# Dressing an acidic helix: a nanobody against a bacterial phosphatase

## The surface under the binder

Let us begin with the surface the binder covered. Most of it was one helix, rich in glutamates but dotted with small residues. Beside it lay a short strand with positive and negative side chains, and at the far side the target's carboxy-terminal tail. The target was a tyrosine-protein phosphatase from Paracoccaceae, perhaps only one domain of it; such enzymes remove phosphate from tyrosines.

Target sequence: MTQADGTLRPLPLPENVPGRIWLTAMPGRFEKLAVFLGSAENVGATDIVCLVTDEDIKAMSPEYAQARLSDALSLTRRDHPIPDRELPQDEAEFQGLIMEICAGLHEGRRMIVHCAAGIGRTGLLAQQILMALGLEPSQAHLDVREAGSGPENAAQKDFCKKPFVQFRP

The binder was a nanobody of 115 residues, numbered here straight along the chain rather than by an antibody scheme.

Starting binder: QVQLQESGGGLVQAGGSLRLSCAVSGIIVSEYNMYWYRQAPGKQRELVAIILVSGITLYADSAKGRFTISRDNTKNTVYLQMDNLKPEDTAVYYCNARDKSDSYWGQGTQVTVSS

Predicted starting complex, target first:
């Protein structure tokens, strides 16, 4: 079972997947960035997936914006900004992101996924990752909801009714 | 400047084969995850194949067993070998290189499979 730490909420993965995922709000938005970095270190995080625009990061968490500019996070970055309460705008690049995450998880990578609040866009990607790993849509929805995330509107919910891609190692 | 230049597309009869090439300049292909995507008329662009920096290859269900992605680091080129082609494989095929937040696209090459 994946451990929680600070604001990092673990997402259960299939038993045959050695990697780990935590879901969270934007680093430094609701706590000091140093607290987030400590939590990331405690769980051995290797990657961070960012679903928000640079404009929103500057507005909501200037310390996080600065850390990203200076490459000071010591985490492999995977950026795919999605406008607040919307869907991925480049679906083909989003497919690629899901596949990269799944491959990394099978290699044992330990990933943090965030948007602004850590709920809607984070939940959308989290559900897609679980479905890509083989979970049925209803089970993926329940697991992401138990982790405190999930689609926030009808469009996001509809997007998550089917897997965008299937990962078969 | 980063350039990805696809070639090798064309018209082929069903059951035939084509080999697509993506010649890359401005980056080193072995340092990027490399992708093939395709887009059929009136449809959304879809993933076909990935070759990761590690050398692991990944395929969409529609391509698995028929297509093979590979790279030649000495020529800085990525390939898509397409065998047993079907009319539904008709599309523009795109090469893509991705790192952290960087994403580079080629202009695409047309593959047409006649029935």
């Amino acid at each position: 079972m994946t451990q929680a730490d600070g604001t990092l909420r673990p997402l259960p993965l299939p038993e045959n997947v050695p990697g780990r995922i935590w879901l969270t709000a934007m680093p430094g938005r609701f706590e000091k960035l140093a607290v987030f970095l400590g939590s990331a270190e405690n769980v051995g995080a290797t990657d961070i997936v960012c679903l928000v625009t640079d404009e929103d990061i500057k507005a909501m968490s200037p310390e996080y914006a600065q850390a990203r500019l200076s490459d000071a996070l010591s985490l492999t970055r995977r950026d795919h900004p999605i406008p607040d309460r919307e869907l991925p705008q480049d679906e083909a690049e989003f497919q690629g992101l899901i596949m990269e995450i799944c491959a990394g998880l099978h290699e044992g990578r330990r990933m943090i996924v965030h948007c602004a609040a850590g709920i809607g866009r984070t939940g959308l990607l989290a559900q897609q990752i679980l479905m890509a790993l083989g979970l049925e849509p209803s089970q993926a929805h329940l697991d992401v909801r138990e982790a405190g995330s999930g689609p926030e509107n009808a469009a996001q919910k509809d997007f998550c009714k089917k897997p965008f891609v299937q990962f078969r190692p | 400047q980063v350039q990805l230049q696809e070639s090798g597309g064309g018209l082929v009869q069903a059951g035939g084969s084509l080999r697509l090439s993506c010649a890359v300049s401005g980056i080193i292909v072995s340092e990027y995850n490399m992708y093939w995507y395709r887009q059929a008329p009136g449809k959304q662009r879809e993933l076909v194949a990935i070759i990761l920096v590690s050398g692991i290859t990944l395929y969409a269900d529609s391509a698995k067993g028929r297509f093979t992605i590979s790279r030649d680091n000495t020529k800085n080129t990525v390939y898509l070998q397409m065998d047993n082609l079907k009319p539904e494989d008709t599309a523009v095929y795109y090469c893509n290189a991705r790192d952290k937040s960087d994403s580079y696209w080629g202009q695409g090459t047309q593959v047409t499979v006649s029935s």

In the starting model, the binder's framework residues Y37, R45, L47 and W105 held the helix between D90 and Q95. Y35 in CDR1 bonded to the target's E100, while I50 and L58 in CDR2 covered M99, with L58 also reaching F167 in the tail. In CDR3, R98 paired with E100 and K100 with D71.

Both the structures and the effects described here were computed, judged at the predicted interface, and nothing was measured; whether any of these designs really binds is unknown. Each mutant was built on the current lead, the best design so far, and replaced it only if it was predicted to do better. Pause at each substitution and guess.

## The strand, and the tail beyond the helix

The first mutant, S54F + K100W, was predicted to bind more weakly than the starting design. S54 in CDR2 had only brushed the target's E107, whereas K100 in CDR3 had a salt bridge with D71. Neither new side chain was placed reliably. Tryptophan has no charge to offer D71, which may have contributed, but the pair cannot be untangled.

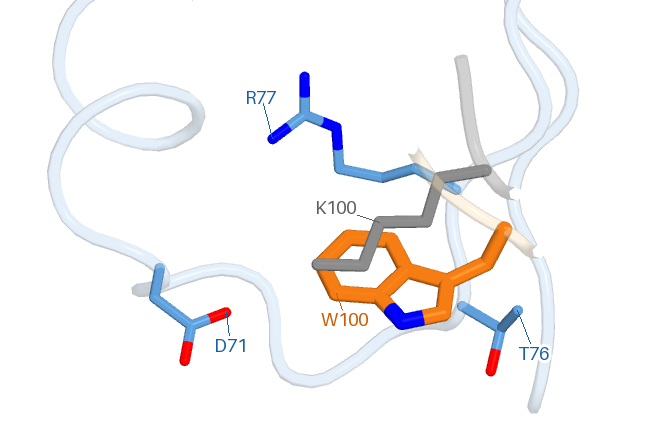
Close-up of K100W, with the old side chain in gray, the new one in orange and the target's D71, T76 and R77 in blue. Dashes in these pictures mark polar contacts in a single prediction; some don't hold up in repeat predictions, and the text doesn't count them.

S101L + S103Y, both in CDR3, came next, and the modelled interface deteriorated. S101 had rested against the target's D79, and S103 had lain at the margin of E93. The model was unsure where either replacement went. Greasy leucine is a poor partner for a charged aspartate, a possible reason, though the two substitutions were never separated.

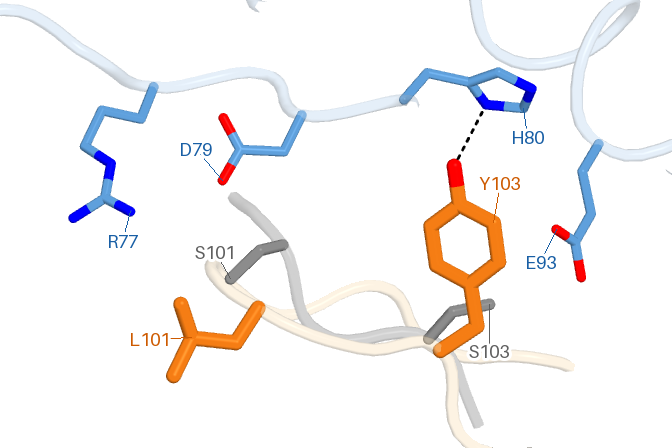
Close-up of S101L and S103Y near the target's R77, D79, H80 and E93.

In CDR2, L58Y alone was less likely to bind, by the model, than the current lead. L58 had sat against M99 and F167, a greasy patch between helix and tail. The tyrosine had no dependable position, so the contacts could not say why it fell short; its greater bulk may have been hard to fit.

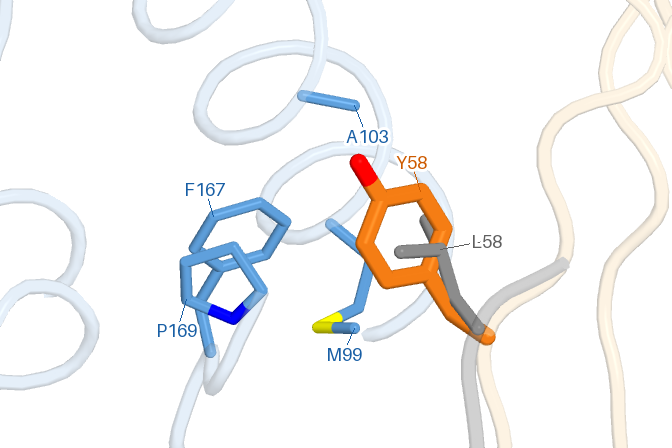
Close-up of L58Y beside the target's M99, A103, F167 and P169.

## The middle of the helix, around E100

N33T, in CDR1, was predicted to strengthen binding, and it became the current lead. N33 had touched the target's E100 only lightly; T33 lay snugly against it. Threonine is compact and carries both a methyl and a hydroxyl group, which probably suited this spot beside a glutamate.

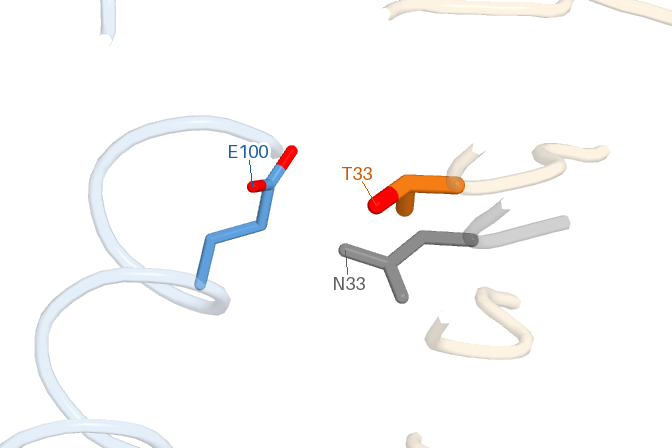
Close-up of N33T beside the target's E100.

L58Y was then repeated with T33 in place, and the modelled interface deteriorated sharply. L58 had still been covering M99 and F167, and again the tyrosine could not be located with confidence. The contacts left the size of the drop unexplained.

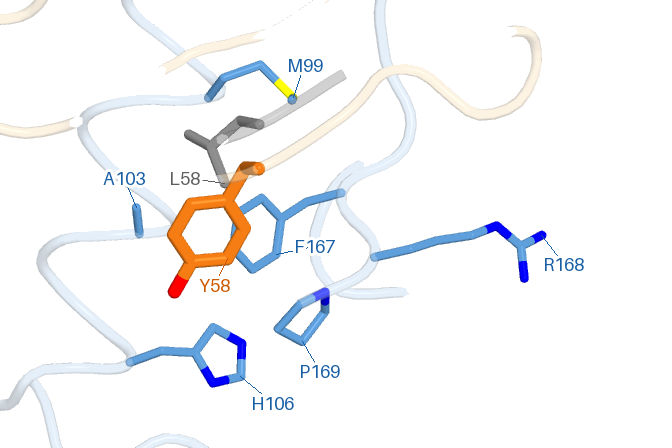
Close-up of L58Y, on the design carrying T33, near the target's M99, A103, H106, F167, R168 and P169.

The Y35K mutant, in CDR1, was predicted to bind far more weakly than the current lead. Y35 by now lay against the target's G96 and hydrogen-bonded to E100. K35 had no trustworthy placement. A positive charge near E100 might sound attractive, but lysine gives up the flat aromatic ring, and that loss may have mattered more.

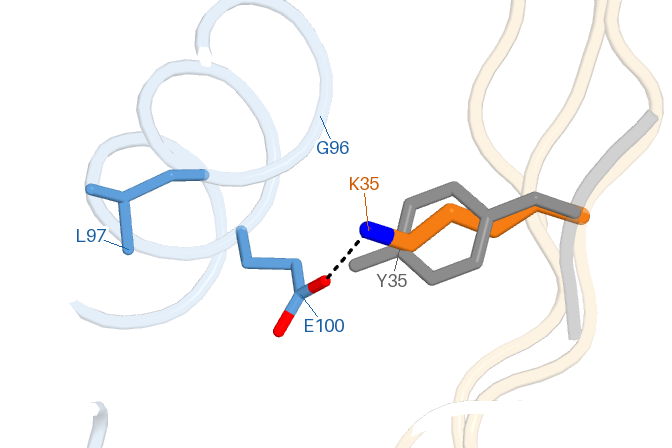
Close-up of Y35K near the target's G96, L97 and E100.

## The tip of CDR3 and the turn of CDR2

D99R, in CDR3, was expected to be a stronger binder than the current lead, and took its place. Neither D99 nor R99 made a steady contact with the target, so no contact explained the gain. Replacing a negative charge with a positive one may have helped at longer range, given how acidic the helix is.

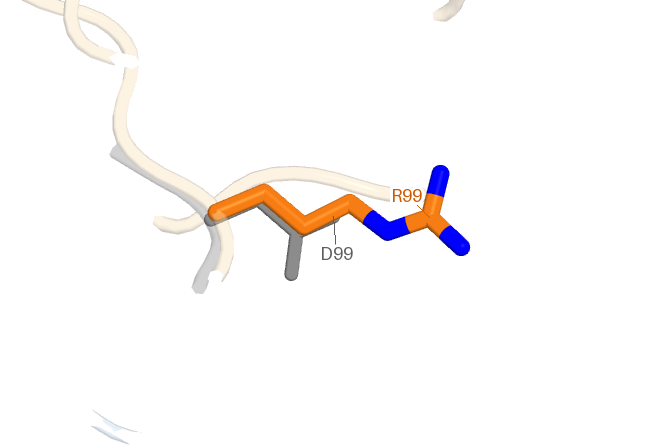
Close-up of D99R, where no target residue is close enough to be drawn.

S54A, in CDR2, was expected to be a weaker binder than the current lead. S54 had been only at the edge of the target's E107, and A54 had no steady contact at all. Alanine lacks the hydroxyl, so losing a polar group near a glutamate is the likeliest reason, if a modest one.

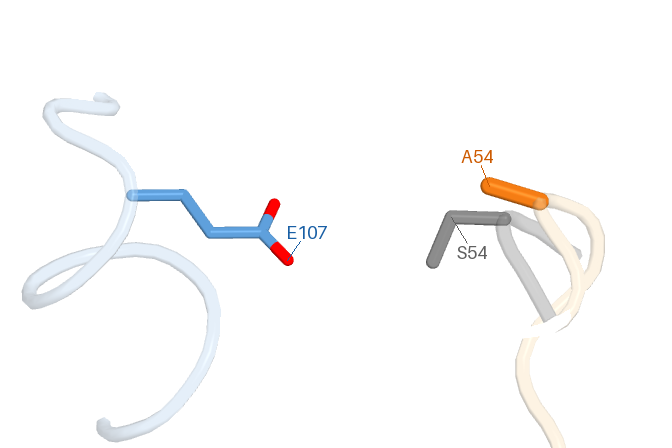
Close-up of S54A near the target's E107.

## CDR1 over G96 and E100

Y35H was predicted to weaken binding. H35 kept the hydrogen bond to the target's E100 but no longer covered G96. Elsewhere, L58 lost its contact with F167, and R98 its hydrogen bond to the backbone of D79. Histidine's smaller ring probably filled less of the space over the helix.

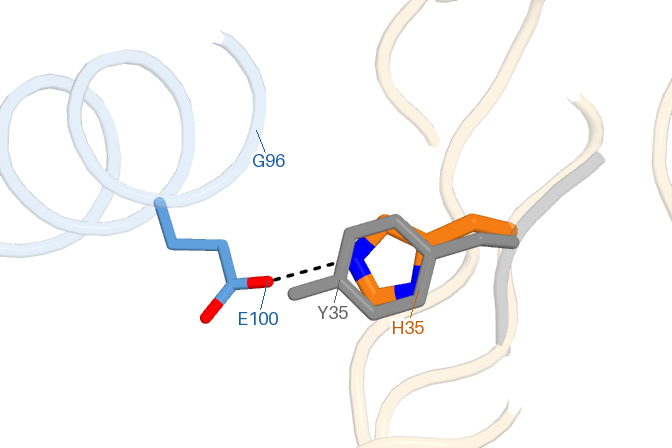
Close-up of Y35H near the target's G96 and E100.

Y35K was tried again, now with R99 present, and once more the modelled interface deteriorated by a wide margin. As before, the lysine's position could not be trusted, while the tyrosine it replaced had engaged both G96 and E100. The loss of the ring remained a reasonable guess.

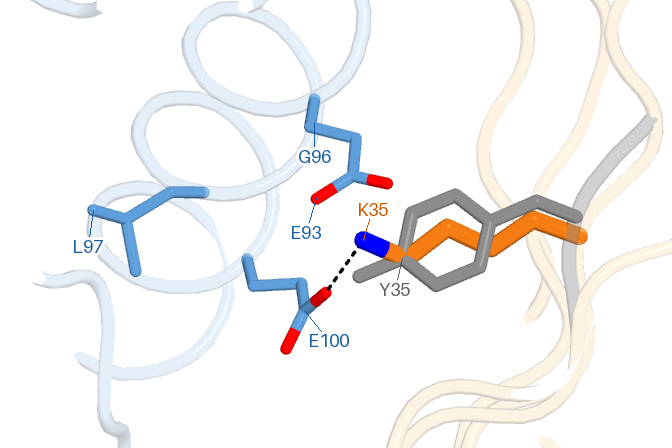
Close-up of Y35K, on the design carrying R99, near the target's E93, G96, L97 and E100.

Y35W was much less likely to bind, by the model, than the current lead. W35 rested against E100 and A103, but the whole binder had settled in a different pose, so old and new contacts could not be matched one to one. Tryptophan keeps an aromatic ring but is larger and lacks tyrosine's hydroxyl; either change might have disturbed the fit.

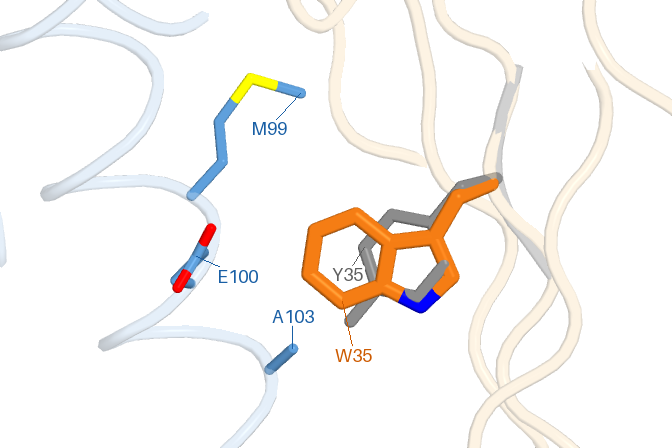
Close-up of Y35W near the target's M99, E100 and A103, with the old binder laid onto the new pose.

Y35W + S54H was predicted to weaken binding greatly. Y35 had held G96 and E100, and S54 had grazed E107, but neither W35 nor H54 had a reliable position. Y35W had already done badly alone, so this mutant left the effect of H54 unknown.

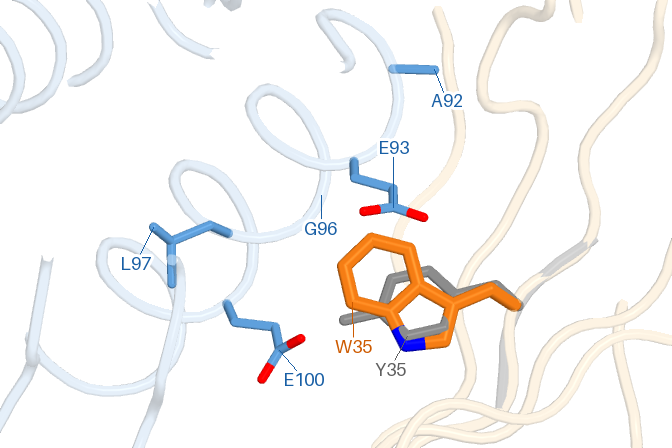
Close-up of Y35W, from the double mutant, near the target's A92, E93, G96, L97 and E100, with the variant laid onto the earlier design's pose.

Y35R was expected to be a far weaker binder than the current lead. This was the puzzling one: R35 still covered G96, formed a salt bridge with E100 and added a hydrogen bond to the backbone of E93. On contacts alone it looked well placed, and they did not explain the fall.

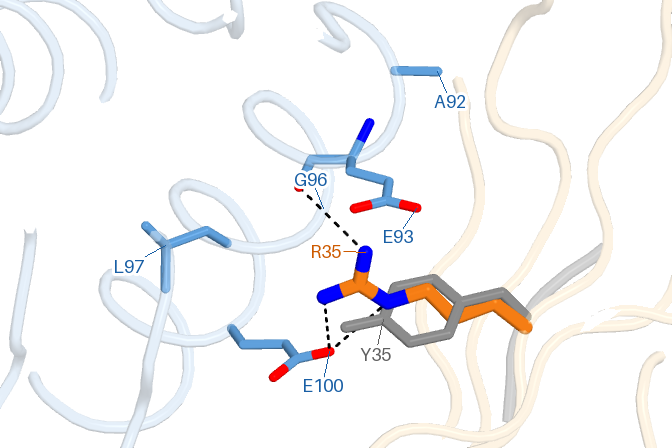
Close-up of Y35R near the target's A92, E93, G96, L97 and E100.

T33K + L52Y, joining CDR1 and CDR2, was predicted to bind far more weakly. T33 and L52 had both lain against the target's E100; their replacements could not be placed with confidence. Both were bulkier, which may have crowded the helix, but the mutant did not show which one did the harm.

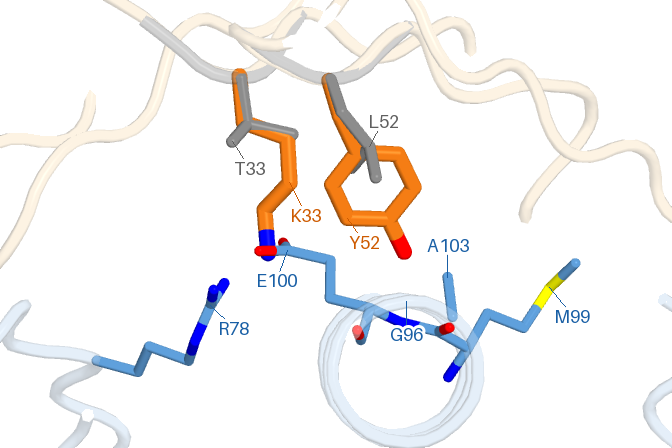
Close-up of T33K and L52Y near the target's R78, G96, M99, E100 and A103, with the variant laid onto the earlier design's pose.

## From D71 to the tail

With K100W + S101D, in CDR3, the modelled interface deteriorated. K100 had paired with D71 and lain along R77, despite sharing its positive charge, while S101 had rested against D79. In a changed pose, W100 lay against R109 and its backbone bonded to E107 and R109; D101 only skimmed R109. Losing the charge opposite D71 was a plausible cost, but the two substitutions came together.

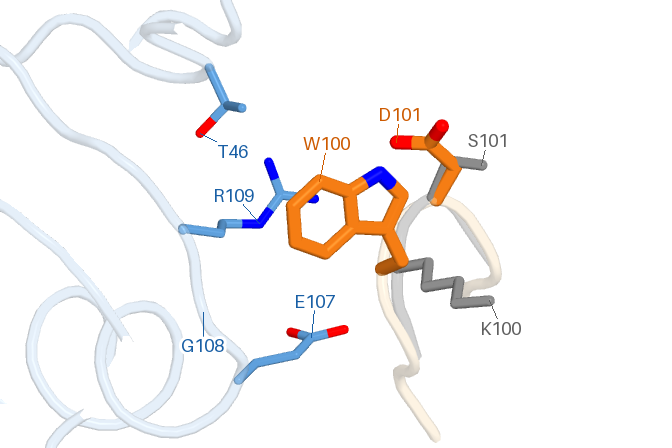
Close-up of K100W and S101D near the target's T46, E107, G108 and R109, with the old binder laid onto the new pose.

L58Y was made once more, on the lead carrying T33 and R99. It was predicted to bind more tightly, and became the current lead. L58 had covered M99, A103 and F167. Y58 let go of M99 but kept the other two, added H106 and P169, and hydrogen-bonded to E107. Nearby, D61 came to rest against R168 and K64 bonded to the backbone of P169, while L52 lost its contact with E100. A ring with a hydroxyl probably suited this mixed greasy and polar corner. Only R99 separated this background from the previous one, though the contacts did not show how it mattered.

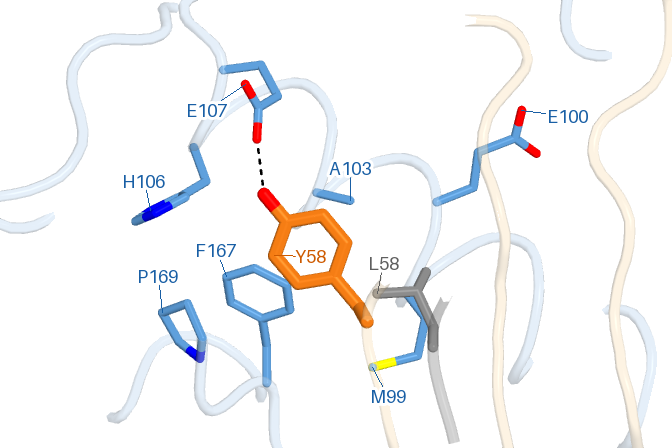
Close-up of L58Y, on the design carrying T33 and R99, near the target's M99, E100, A103, H106, E107, F167 and P169.

I56G + K100R, in CDR2 and CDR3, was more likely to bind, by the model, and became the current lead. I56 had lain against E107, which G56 scarcely met. R100 kept every contact of K100: the salt bridge with D71, the stretch along R77 and the backbone bond to D79. Meanwhile S54 gained a hydrogen bond to E107, and L52 returned to E100. Removing the bulky isoleucine may have given CDR2 room, but the credit could not be divided.

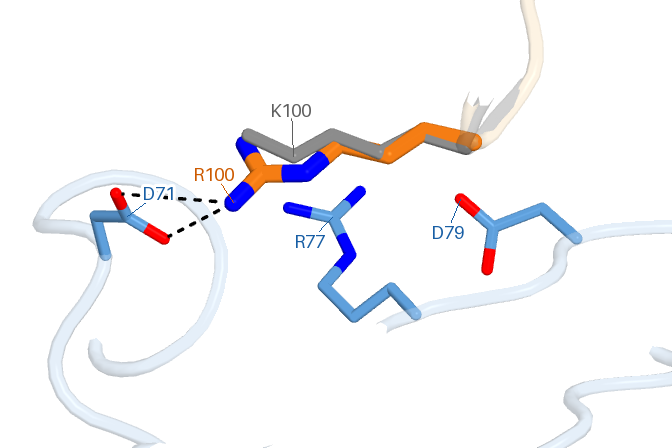
Close-up of K100R near the target's D71, R77 and D79.

I50D, in CDR2, was predicted to weaken binding severely. I50 had rested against the target's E100; D50 had no dependable position. Putting a second negative charge beside that glutamate would be expected to repel it, the simplest reading of the loss.

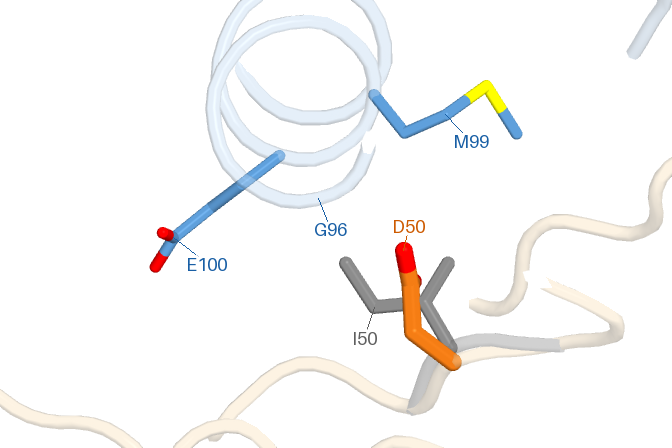
Close-up of I50D near the target's G96, M99 and E100, with the variant laid onto the earlier design's pose.

That left the lead made by I56G + K100R as the best design overall. It carried N33T, D99R, L58Y, I56G and K100R, and was predicted to bind far more tightly than the starting design.

Best design: QVQLQESGGGLVQAGGSLRLSCAVSGIIVSEYTMYWYRQAPGKQRELVAIILVSGGTYYADSAKGRFTISRDNTKNTVYLQMDNLKPEDTAVYYCNARRRSDSYWGQGTQVTVSS

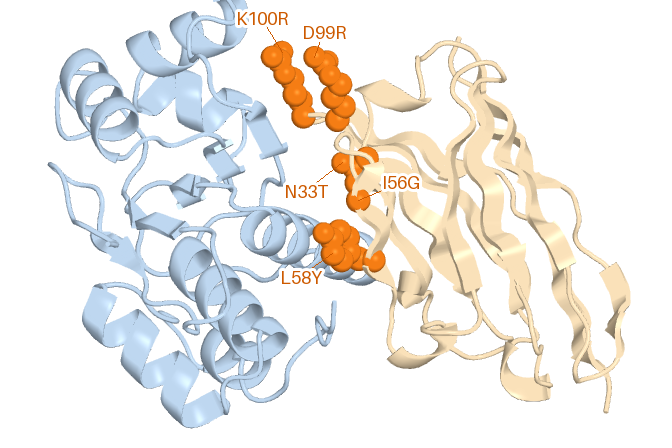
The whole complex, with the target in pale blue, the binder in pale orange and the side chains that differ from the start as orange spheres.

## What this target wants from a binder

The predictions favored tyrosine at binder position 35, over the target's G96 and E100. Lysine, histidine, tryptophan and arginine all did worse, so neither a positive charge nor an aromatic ring was enough by itself. Beside it, compact threonine at 33 was favored, and greasy isoleucine at 50 was far better than aspartate. Bulk at 33 and 52 looked risky, though it was tested only as a pair.

Toward the tail, tyrosine at 58 was favored only once R99 was present, a reminder that a substitution can depend on its background. Serine at 54 was preferred to alanine, and in the best model it bonded to E107. Glycine at 56 came in on a favorable pair, so its own worth is unproven.

At 100, facing D71, a positive side chain appeared to suit the target: both mutants with tryptophan there fared worse, though each carried a second substitution. Arginine may be no better than lysine, since it arrived with G56. Serines at 101 and 103 were best left alone, on similarly paired evidence. Arginine at 99 helped without a visible contact. Above all, the predictions advise against adding negative charge beside E100, and against trusting a new salt bridge there to make up for a lost tyrosine.